Side-chain substitutions in a nanobody against a core-binding domain

The binder covered a mostly helical surface, where aromatic and aliphatic side chains lay alongside lysines, an arginine and a few acidic residues. That surface belonged to the core-binding (CB) domain-containing protein from Hyphomicrobiaceae, and the sequence used may be just one domain of it.

Target sequence: MRKFNAENERVKRGYIDFLRHADGKSEATIDKCAAALNRFEESTGFKPFKNFYIEQAKRFKLKLERSRNPNSGEPLSVATRGATRRLVKVFFKWLAFRPGCRSKIHPADAEYFNLTAKDKAVAHAL

Starting nanobody (VHH): QVQLVETGGGLVQPGGSLRLSCTASGFTGRISVATWYRQAPGKQRELVAVIIGRDGLTNYTDSVRGRFTISRDNTKNMVYLQMNSLKPEDTAVYYCNVDEEDSWGQGTQVTVSS

Predicted complex (target, then binder):
């Protein structure tokens, strides 16, 4: 059974519209953003974006470090993990402007996606 | 490789104003998101202001709202921070970041004291 969150789908449509029309991003960039958001949603069990809290970012970073390419079996590259994390971070900076989310999400909450010394130590051990 | 250069800092009295500039060299294309951060001695770097999207949506940390204004000029790949009504607690090194690149400039020192 595929999980989804109807409110999150509406939010993602708004973000994709913003990327395409207000920010002028290419379809390839939009596809990467959509994939990054799907990875984040999977890591939270599809909880509403507007209820974001710091532990969700911690779990997401950990899951990224443990992710593997399904074809090669190799860990995702450092570049791919970095890009995915940054795409989700930009999304949360945007989300802080969305009506209905402004009282729950502050742009500084996006900083929870930054790698800490502990995050880097975990990546090294894997 | 993107290089960021912050300028416009200095020593100013409380109530004064400064305008910070950030130049993104080596960057090709339009800046989609720009963020000013600051770091006071002994503290972690904190977000001050963000501008996002072609329409220039802005937001600020609460301690600077109404006093600071972030802006940009995409024709020059420049980002600005107009700081008015400066207070001693605004003393910090100010850094810019564009499009969440992992590159950081040296920052520009802002000191507010009498």
């Amino acid at each position: 059974m595929r999980k989804f969150n109807a409110e999150n789908e509406r939010v993602k449509r708004g973000y994709i519209d913003f990327l395409r029309h207000a920010d002028g991003k290419s379809e390839a960039t939009i596809d990467k953003c959509a994939a990054a958001l799907n990875r984040f949603e999977e890591s939270t069990g599809f909880k509403p974006f507007k209820n974001f809290y710091i532990e969700q970012a911690k779990r997401f970073k950990l899951k990224l470090e443990r992710s593997r390419n399904p074809n090669s079996g190799e860990p995702l590259s450092v570049a791919t993990r970095g890009a995915t994390r940054r795409l989700v971070k930009v999304f949360f900076k945007w989300l802080a402007f969305r009506p209905g989310c402004r009282s729950k999400i502050h742009p500084a909450d996006a900083e929870y996606f930054n790698l800490t010394a502990k995050d880097k130590a975990v990546a090294h051990a894997l | 490789q993107v290089q960021l250069v912050e300028t416009g800092g200095g020593l100013v009295q409380p109530g004064g104003s400064l305008r910070l500039s950030c130049t993104a060299s080596g960057f090709t294309g339009r800046i989609s998101v720009a963020t000013w951060y600051r770091q006071a001695p002994g503290k972690q770097r904190e977000l001050v202001a963000v501008i996002i999207g072609r329409d220039g949506l802005t937001n600020y940390t609460d301690s600077v709202r109404g006093r600071f204004t972030i802006s940009r000029d995409n024709t020059k790949n420049m980002v600005y921070l107009q700081m008015n009504s400066l207070k001693p607690e605004d003393t910090a090194v100010y850094y810019c970041n564009v499009d969440e690149e992992d590159s950081w400039g040296q920052g520009t020192q802002v000191t507010v004291s009498s």

Residues are numbered sequentially along each chain, not by an antibody scheme. At the start, the binder's CDR2 lay against target F18, W94, F97 and P107, its CDR1 reached D23, K25, V90 and K93, and its CDR3 faced R86, K89, V90 and K93. Framework residues added contacts around P107 and E111.

All structures here were predicted, and every effect on binding was judged from a model's assessment of the interface, with nothing measured. Each trial made one substitution in the baseline, meaning the best design up to that point.

Trial 1. E100Y replaced a CDR3 glutamate that lay against target R86, K89 and V90 and formed salt bridges with K89 and K93. The calculation disfavored the change. The variant could not be placed reliably, so its contacts were unknown. Tyrosine gave up the charge pairing, and its hydroxyl may have found no suitable partner.

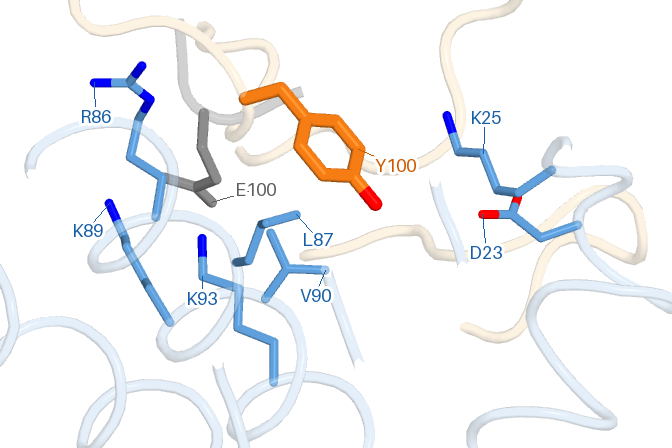
E100Y near target R86, K89, V90 and K93, with the old side chain in gray, the new one in orange and target residues in blue. The close-ups each come from a single predicted structure, whose polar contacts are dashed; only those that persist from model to model count as bonds in the text.

Trial 2. L57W enlarged a CDR2 leucine that rested on target F97. It was strongly disfavored, and the model settled on no dependable binding mode. Two aromatic rings can stack well, but the rigid indole may have needed more room than the leucine occupied.

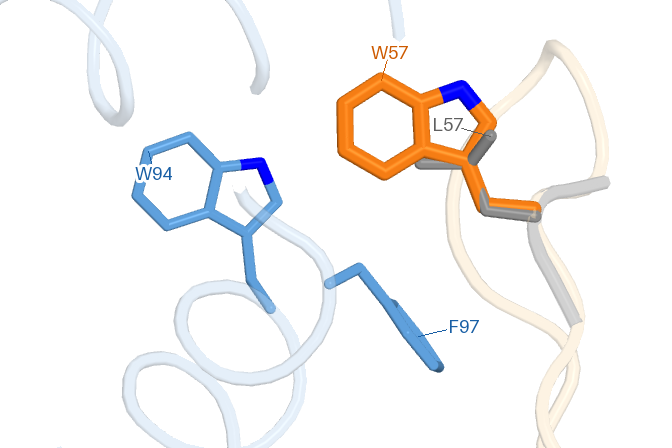
L57W with target W94 and F97.

Trial 3. R54D reversed the charge of a CDR2 residue that touched target A22. The calculation was essentially indifferent, and the baseline was kept. The aspartate sat near the like charge of target D23 with no evident penalty, which suggested that this position contributed little.

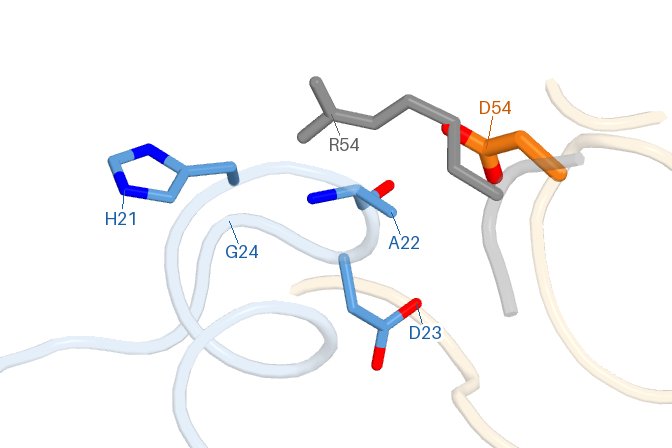
R54D beside target H21, A22 and D23.

Trial 4. E100F put phenylalanine in place of the glutamate that paired with target K89 and K93. This was favored by the calculation and became the baseline. The ring nestled among target K25, T29, C33, L87 and V90, while binder D102 gained packing against target R86. Burying a nonpolar ring there apparently outweighed the lost salt bridges. Tyrosine differs only by a hydroxyl, so its poorer showing may have reflected the cost of fitting that polar group into the same space.

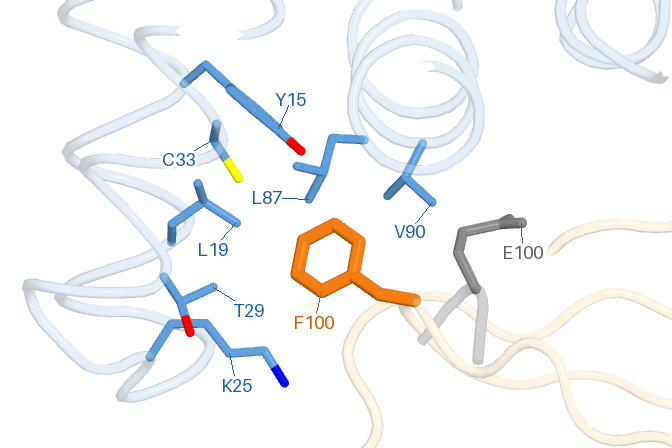
E100F among target K25, T29, C33, L87 and V90, with the old binder laid onto the new pose.

Trial 5. S32Y changed a CDR1 serine that touched target F18 and D23 and hydrogen-bonded to D23. The calculation came out strongly against it. No trustworthy pose emerged, but a broad, stiff ring may have been hard to accommodate where the serine had sat.

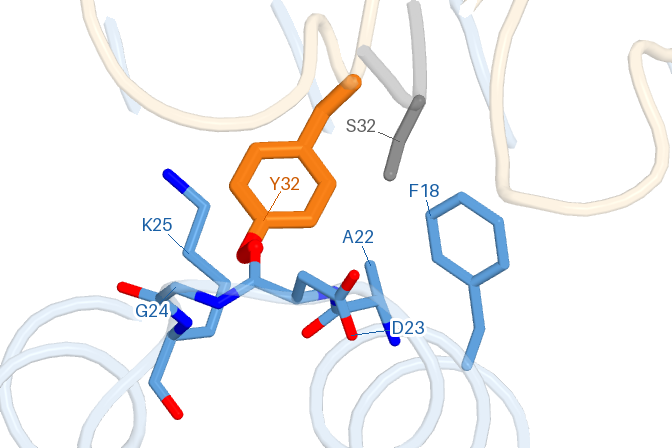
S32Y near target F18, A22, D23 and K25.

Trial 6. D99E added a methylene to the CDR3 aspartate that formed a salt bridge with target K25. Although it preserved the charge, it was heavily disfavored and left the docking uncertain. The longer side chain may have misplaced the carboxylate or disturbed the loop carrying binder F100.

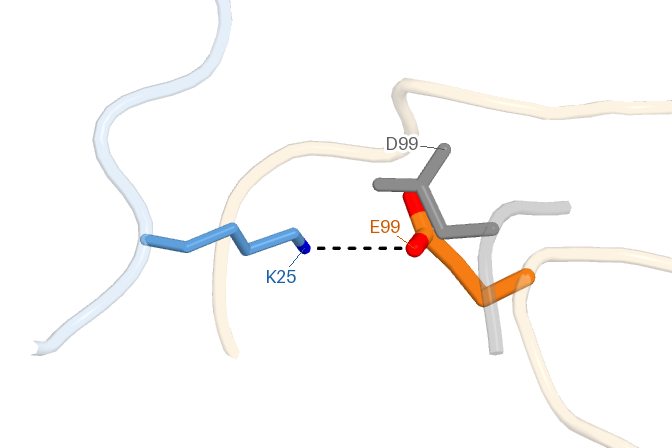
D99E with target K25.

Trial 7. F100M exchanged the ring lodged among target K25, T29, C33, L87 and V90 for a flexible, sulfur-containing chain. The calculation strongly disfavored it and gave no reliable complex. Hydrophobicity alone thus seemed insufficient. Of the residues tried here, only phenylalanine offered a flat, rigid and wholly nonpolar shape.

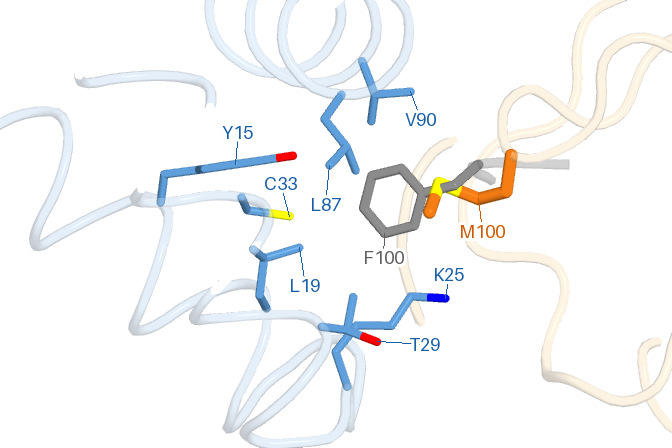
F100M among target K25, T29, C33, L87 and V90.

Trial 8. S32M substituted methionine for the serine that touched target F18 and hydrogen-bonded to D23. The calculation favored it, and it joined F100 in the baseline. The hydrogen bond was gone, but the methionine lay along target F18, L19, A22 and K25. A slender, flexible chain could probably follow this surface in a way that tyrosine could not, while covering more of it than serine.

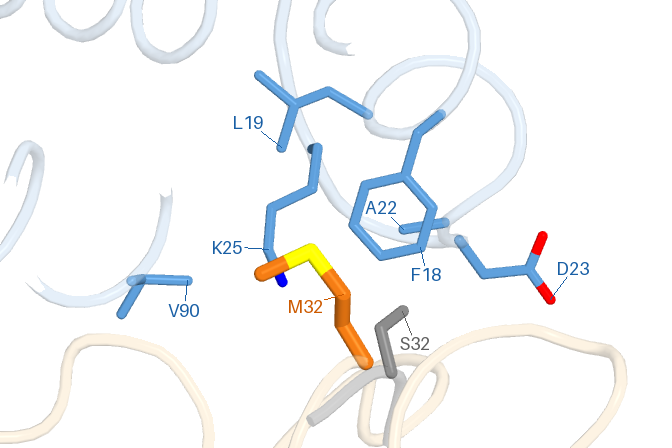
S32M with target F18, L19, A22, D23 and K25.

Trial 9. I52A shortened a CDR2 isoleucine that contacted target F18, W94 and F97. This variant was disfavored. Alanine reached only F97, and CDR1 contacts shifted as well. Binder R30 lost its packing and salt bridge with target D23, binder M32 traded target A22 for D23, and binder V33 gained contact with target V90 and K93. Those gains apparently did not make up for the losses, particularly in the aromatic cluster.

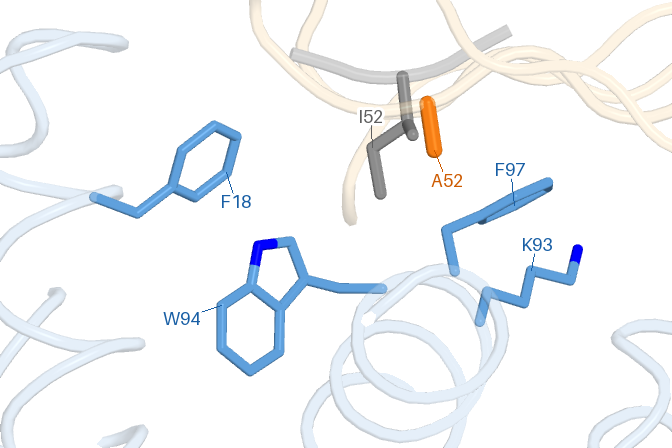
I52A facing target F18, W94 and F97.

Trial 10. V50A trimmed the CDR2 valine that sat against target F97 and P107. It was strongly disfavored by the calculation, with no well-defined pose to inspect. Removing the branched side chain plausibly left too little bulk to cover this nonpolar patch.

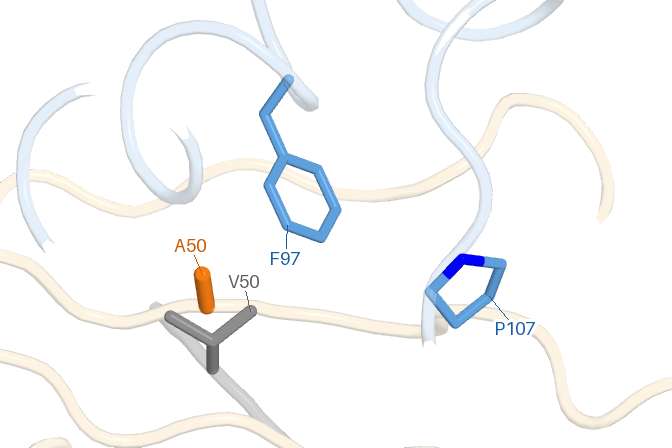
V50A with target F97 and P107.

Trial 11. T35W introduced tryptophan at a CDR1 threonine that hydrogen-bonded to target K93. The calculation weighed heavily against the variant and could not position it with confidence. The hydroxyl was lost, and so large a replacement may also have crowded the lysine.

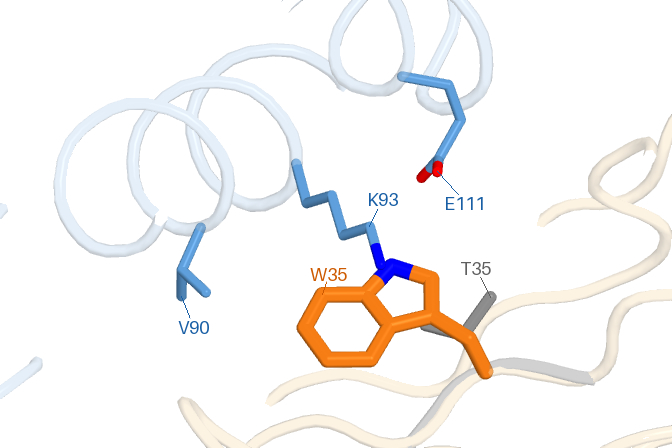
T35W near target V90, K93 and E111, with the variant laid onto the earlier design's pose.

Trial 12. T35D offered target K93 a carboxylate in place of the same hydrogen-bonding threonine. This too was strongly disfavored, and the binding mode was unresolved. An opposite charge nearby does not guarantee a useful salt bridge, because a carboxylate is costly to strip of water and needs the proper geometry. Together, the two variants suggested a site suited to a small, neutral, polar side chain.

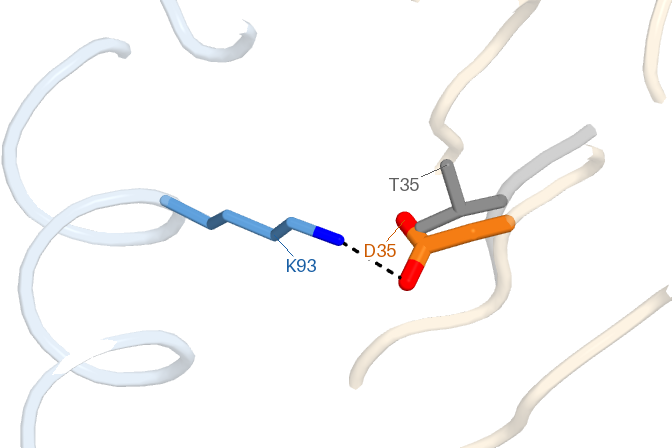
T35D with target K93.

Trial 13. G29Y added an aromatic side chain to a CDR1 glycine that only grazed target D23. The calculation disfavored it by a wide margin. The tyrosine was just as marginally in contact with D23, so the contacts did not explain the result. The loop may have needed a backbone conformation that glycine adopts more easily.

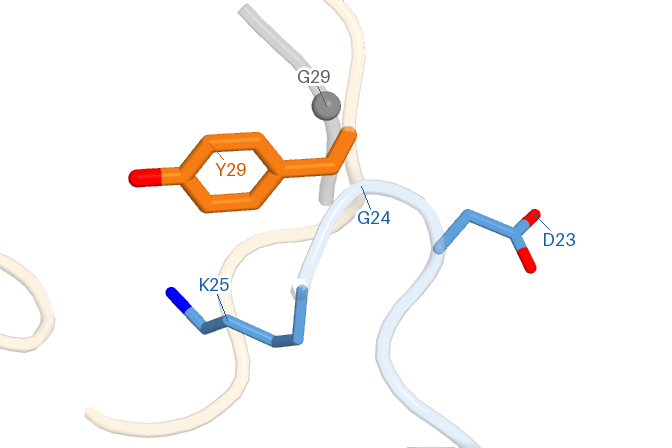
G29Y near target D23, G24 and K25.

Trial 14. V50Y placed tyrosine where valine had met target F97 and P107. Favored by the calculation, it was carried forward with M32 and F100. The tyrosine kept both contacts, leaned against target K93 and hydrogen-bonded to that residue's backbone. Elsewhere, binder V33 gained contact with target V90, binder I52 with K93, and binder Y37 a hydrogen bond to K89, while binder Y60 lost a backbone hydrogen bond to target H106. The progression from alanine through valine to tyrosine suggested room for a larger side chain, here one whose polar tip had a partner.

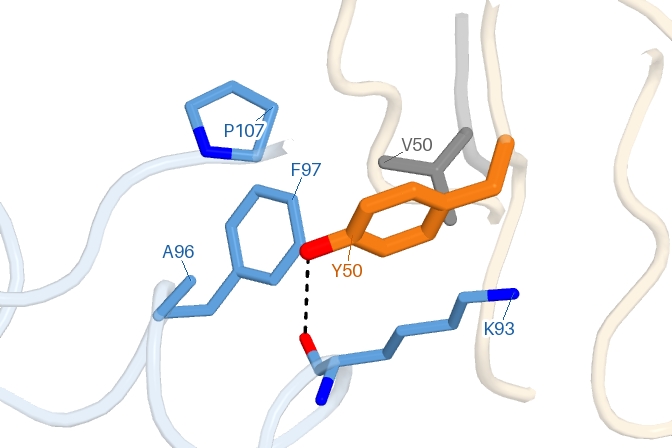
V50Y with target K93, A96, F97 and P107.

Trial 15. G53R put arginine at a CDR2 glycine that lightly brushed target F18. The substitution was strongly disfavored and yielded no credible arrangement of the two proteins. There may have been no space for a long, charged side chain, or the loop may have relied on glycine's flexibility.

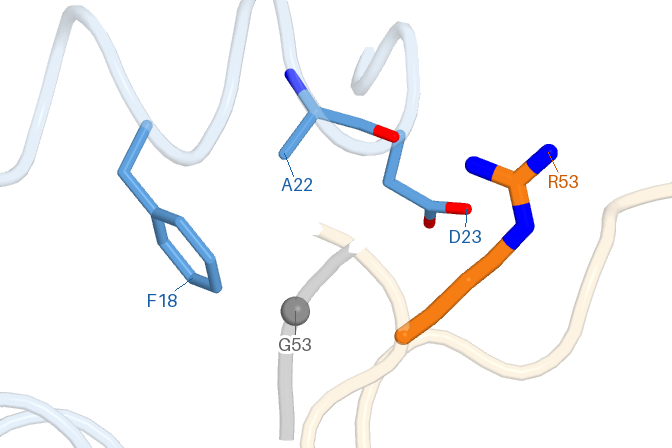
G53R near target F18, A22 and D23, with the variant laid onto the earlier design's pose.

Trial 16. L57W was tried again, now in the baseline containing M32, Y50 and F100, where the leucine still rested on target F97. Once more the calculation strongly disfavored it and left the pose in doubt. The same result in two backgrounds pointed to a local difficulty with tryptophan, perhaps its bulk.

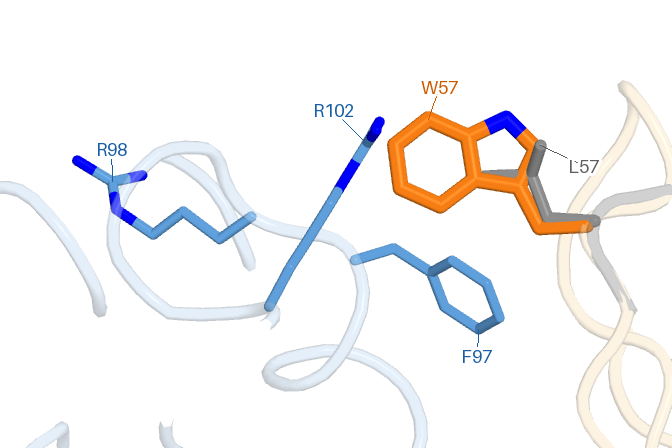
L57W near target F97, R98 and R102, with the variant laid onto the earlier design's pose.

Trial 17. I52F brought an aromatic ring to the isoleucine position surrounded by target F18, K93, W94 and F97. It was heavily disfavored, and the model found no convincing fit. Since alanine had also lost ground, this site seemed to call for a particular size and shape, with alanine underfilling it and phenylalanine probably crowding it.

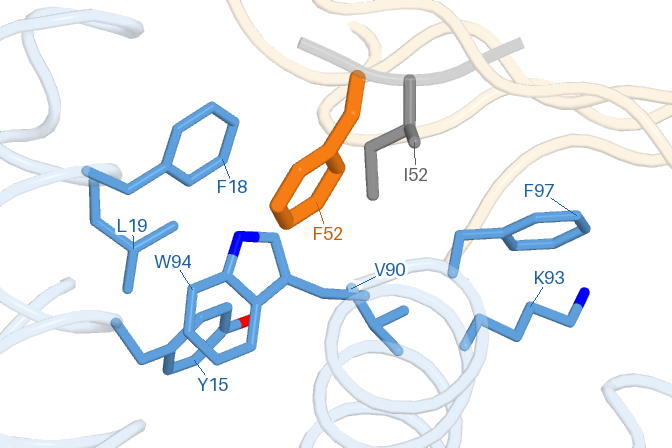
I52F among target F18, K93, W94 and F97.

Trial 18. N59L swapped a CDR2 asparagine that touched target F97 and P107 for a nonpolar residue of similar size. The calculation disfavored the swap. Leucine touched the same residues, so the contacts offered no explanation. The amide may have been better suited to a position partly exposed to water.

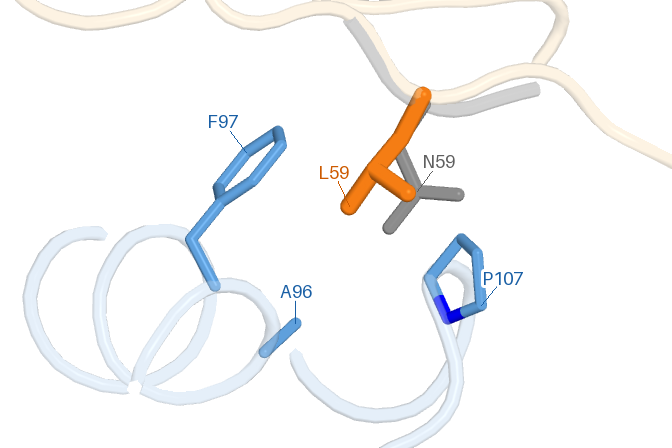
N59L with target A96, F97 and P107.

The best design overall was the baseline set in trial 14, carrying S32M, V50Y and E100F. The calculation favored it far above the starting nanobody, and its interface was predicted with confidence.

Final sequence: QVQLVETGGGLVQPGGSLRLSCTASGFTGRIMVATWYRQAPGKQRELVAYIIGRDGLTNYTDSVRGRFTISRDNTKNMVYLQMNSLKPEDTAVYYCNVDFEDSWGQGTQVTVSS

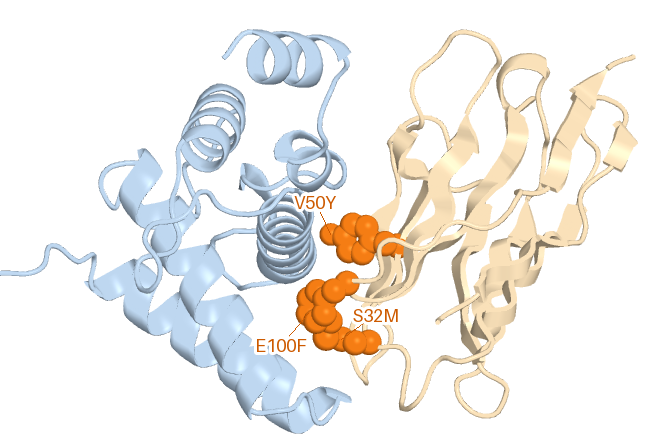
The whole final complex, with the target in pale blue, the binder in pale orange and the side chains that differ from the start as orange spheres.

Against this target, the predictions favored closely fitted nonpolar side chains, with the shape depending on the site. Binder position 100 did best with phenylalanine against target K25, C33, L87 and V90, and position 32 with flexible methionine along target F18, L19 and K25. Position 50 preferred tyrosine, which covered target F97 and P107 and bonded to the backbone of K93. Position 52 preferred branched, medium-sized isoleucine among target F18, W94 and F97, with L57 and N59 best left in place against F97.

Polar contacts completed the modelled interface. The predictions favored keeping threonine at binder position 35 for target K93 and aspartate at 99 for target K25. Binder Y37 hydrogen-bonded to target K89, K93 and E111, and binder D102 paired with target R86, though neither was varied. Position 54 tolerated a charge reversal.

The predictions argued against shrinking binder positions 50 or 52, putting the tested large rings at 32, 35, 52 or 57, and replacing the glycines at 29 or 53 with bulky residues. They also cautioned against trusting charge or chemical resemblance alone, since aspartate at 35, glutamate at 99, and tyrosine or methionine at 100 were all disfavored.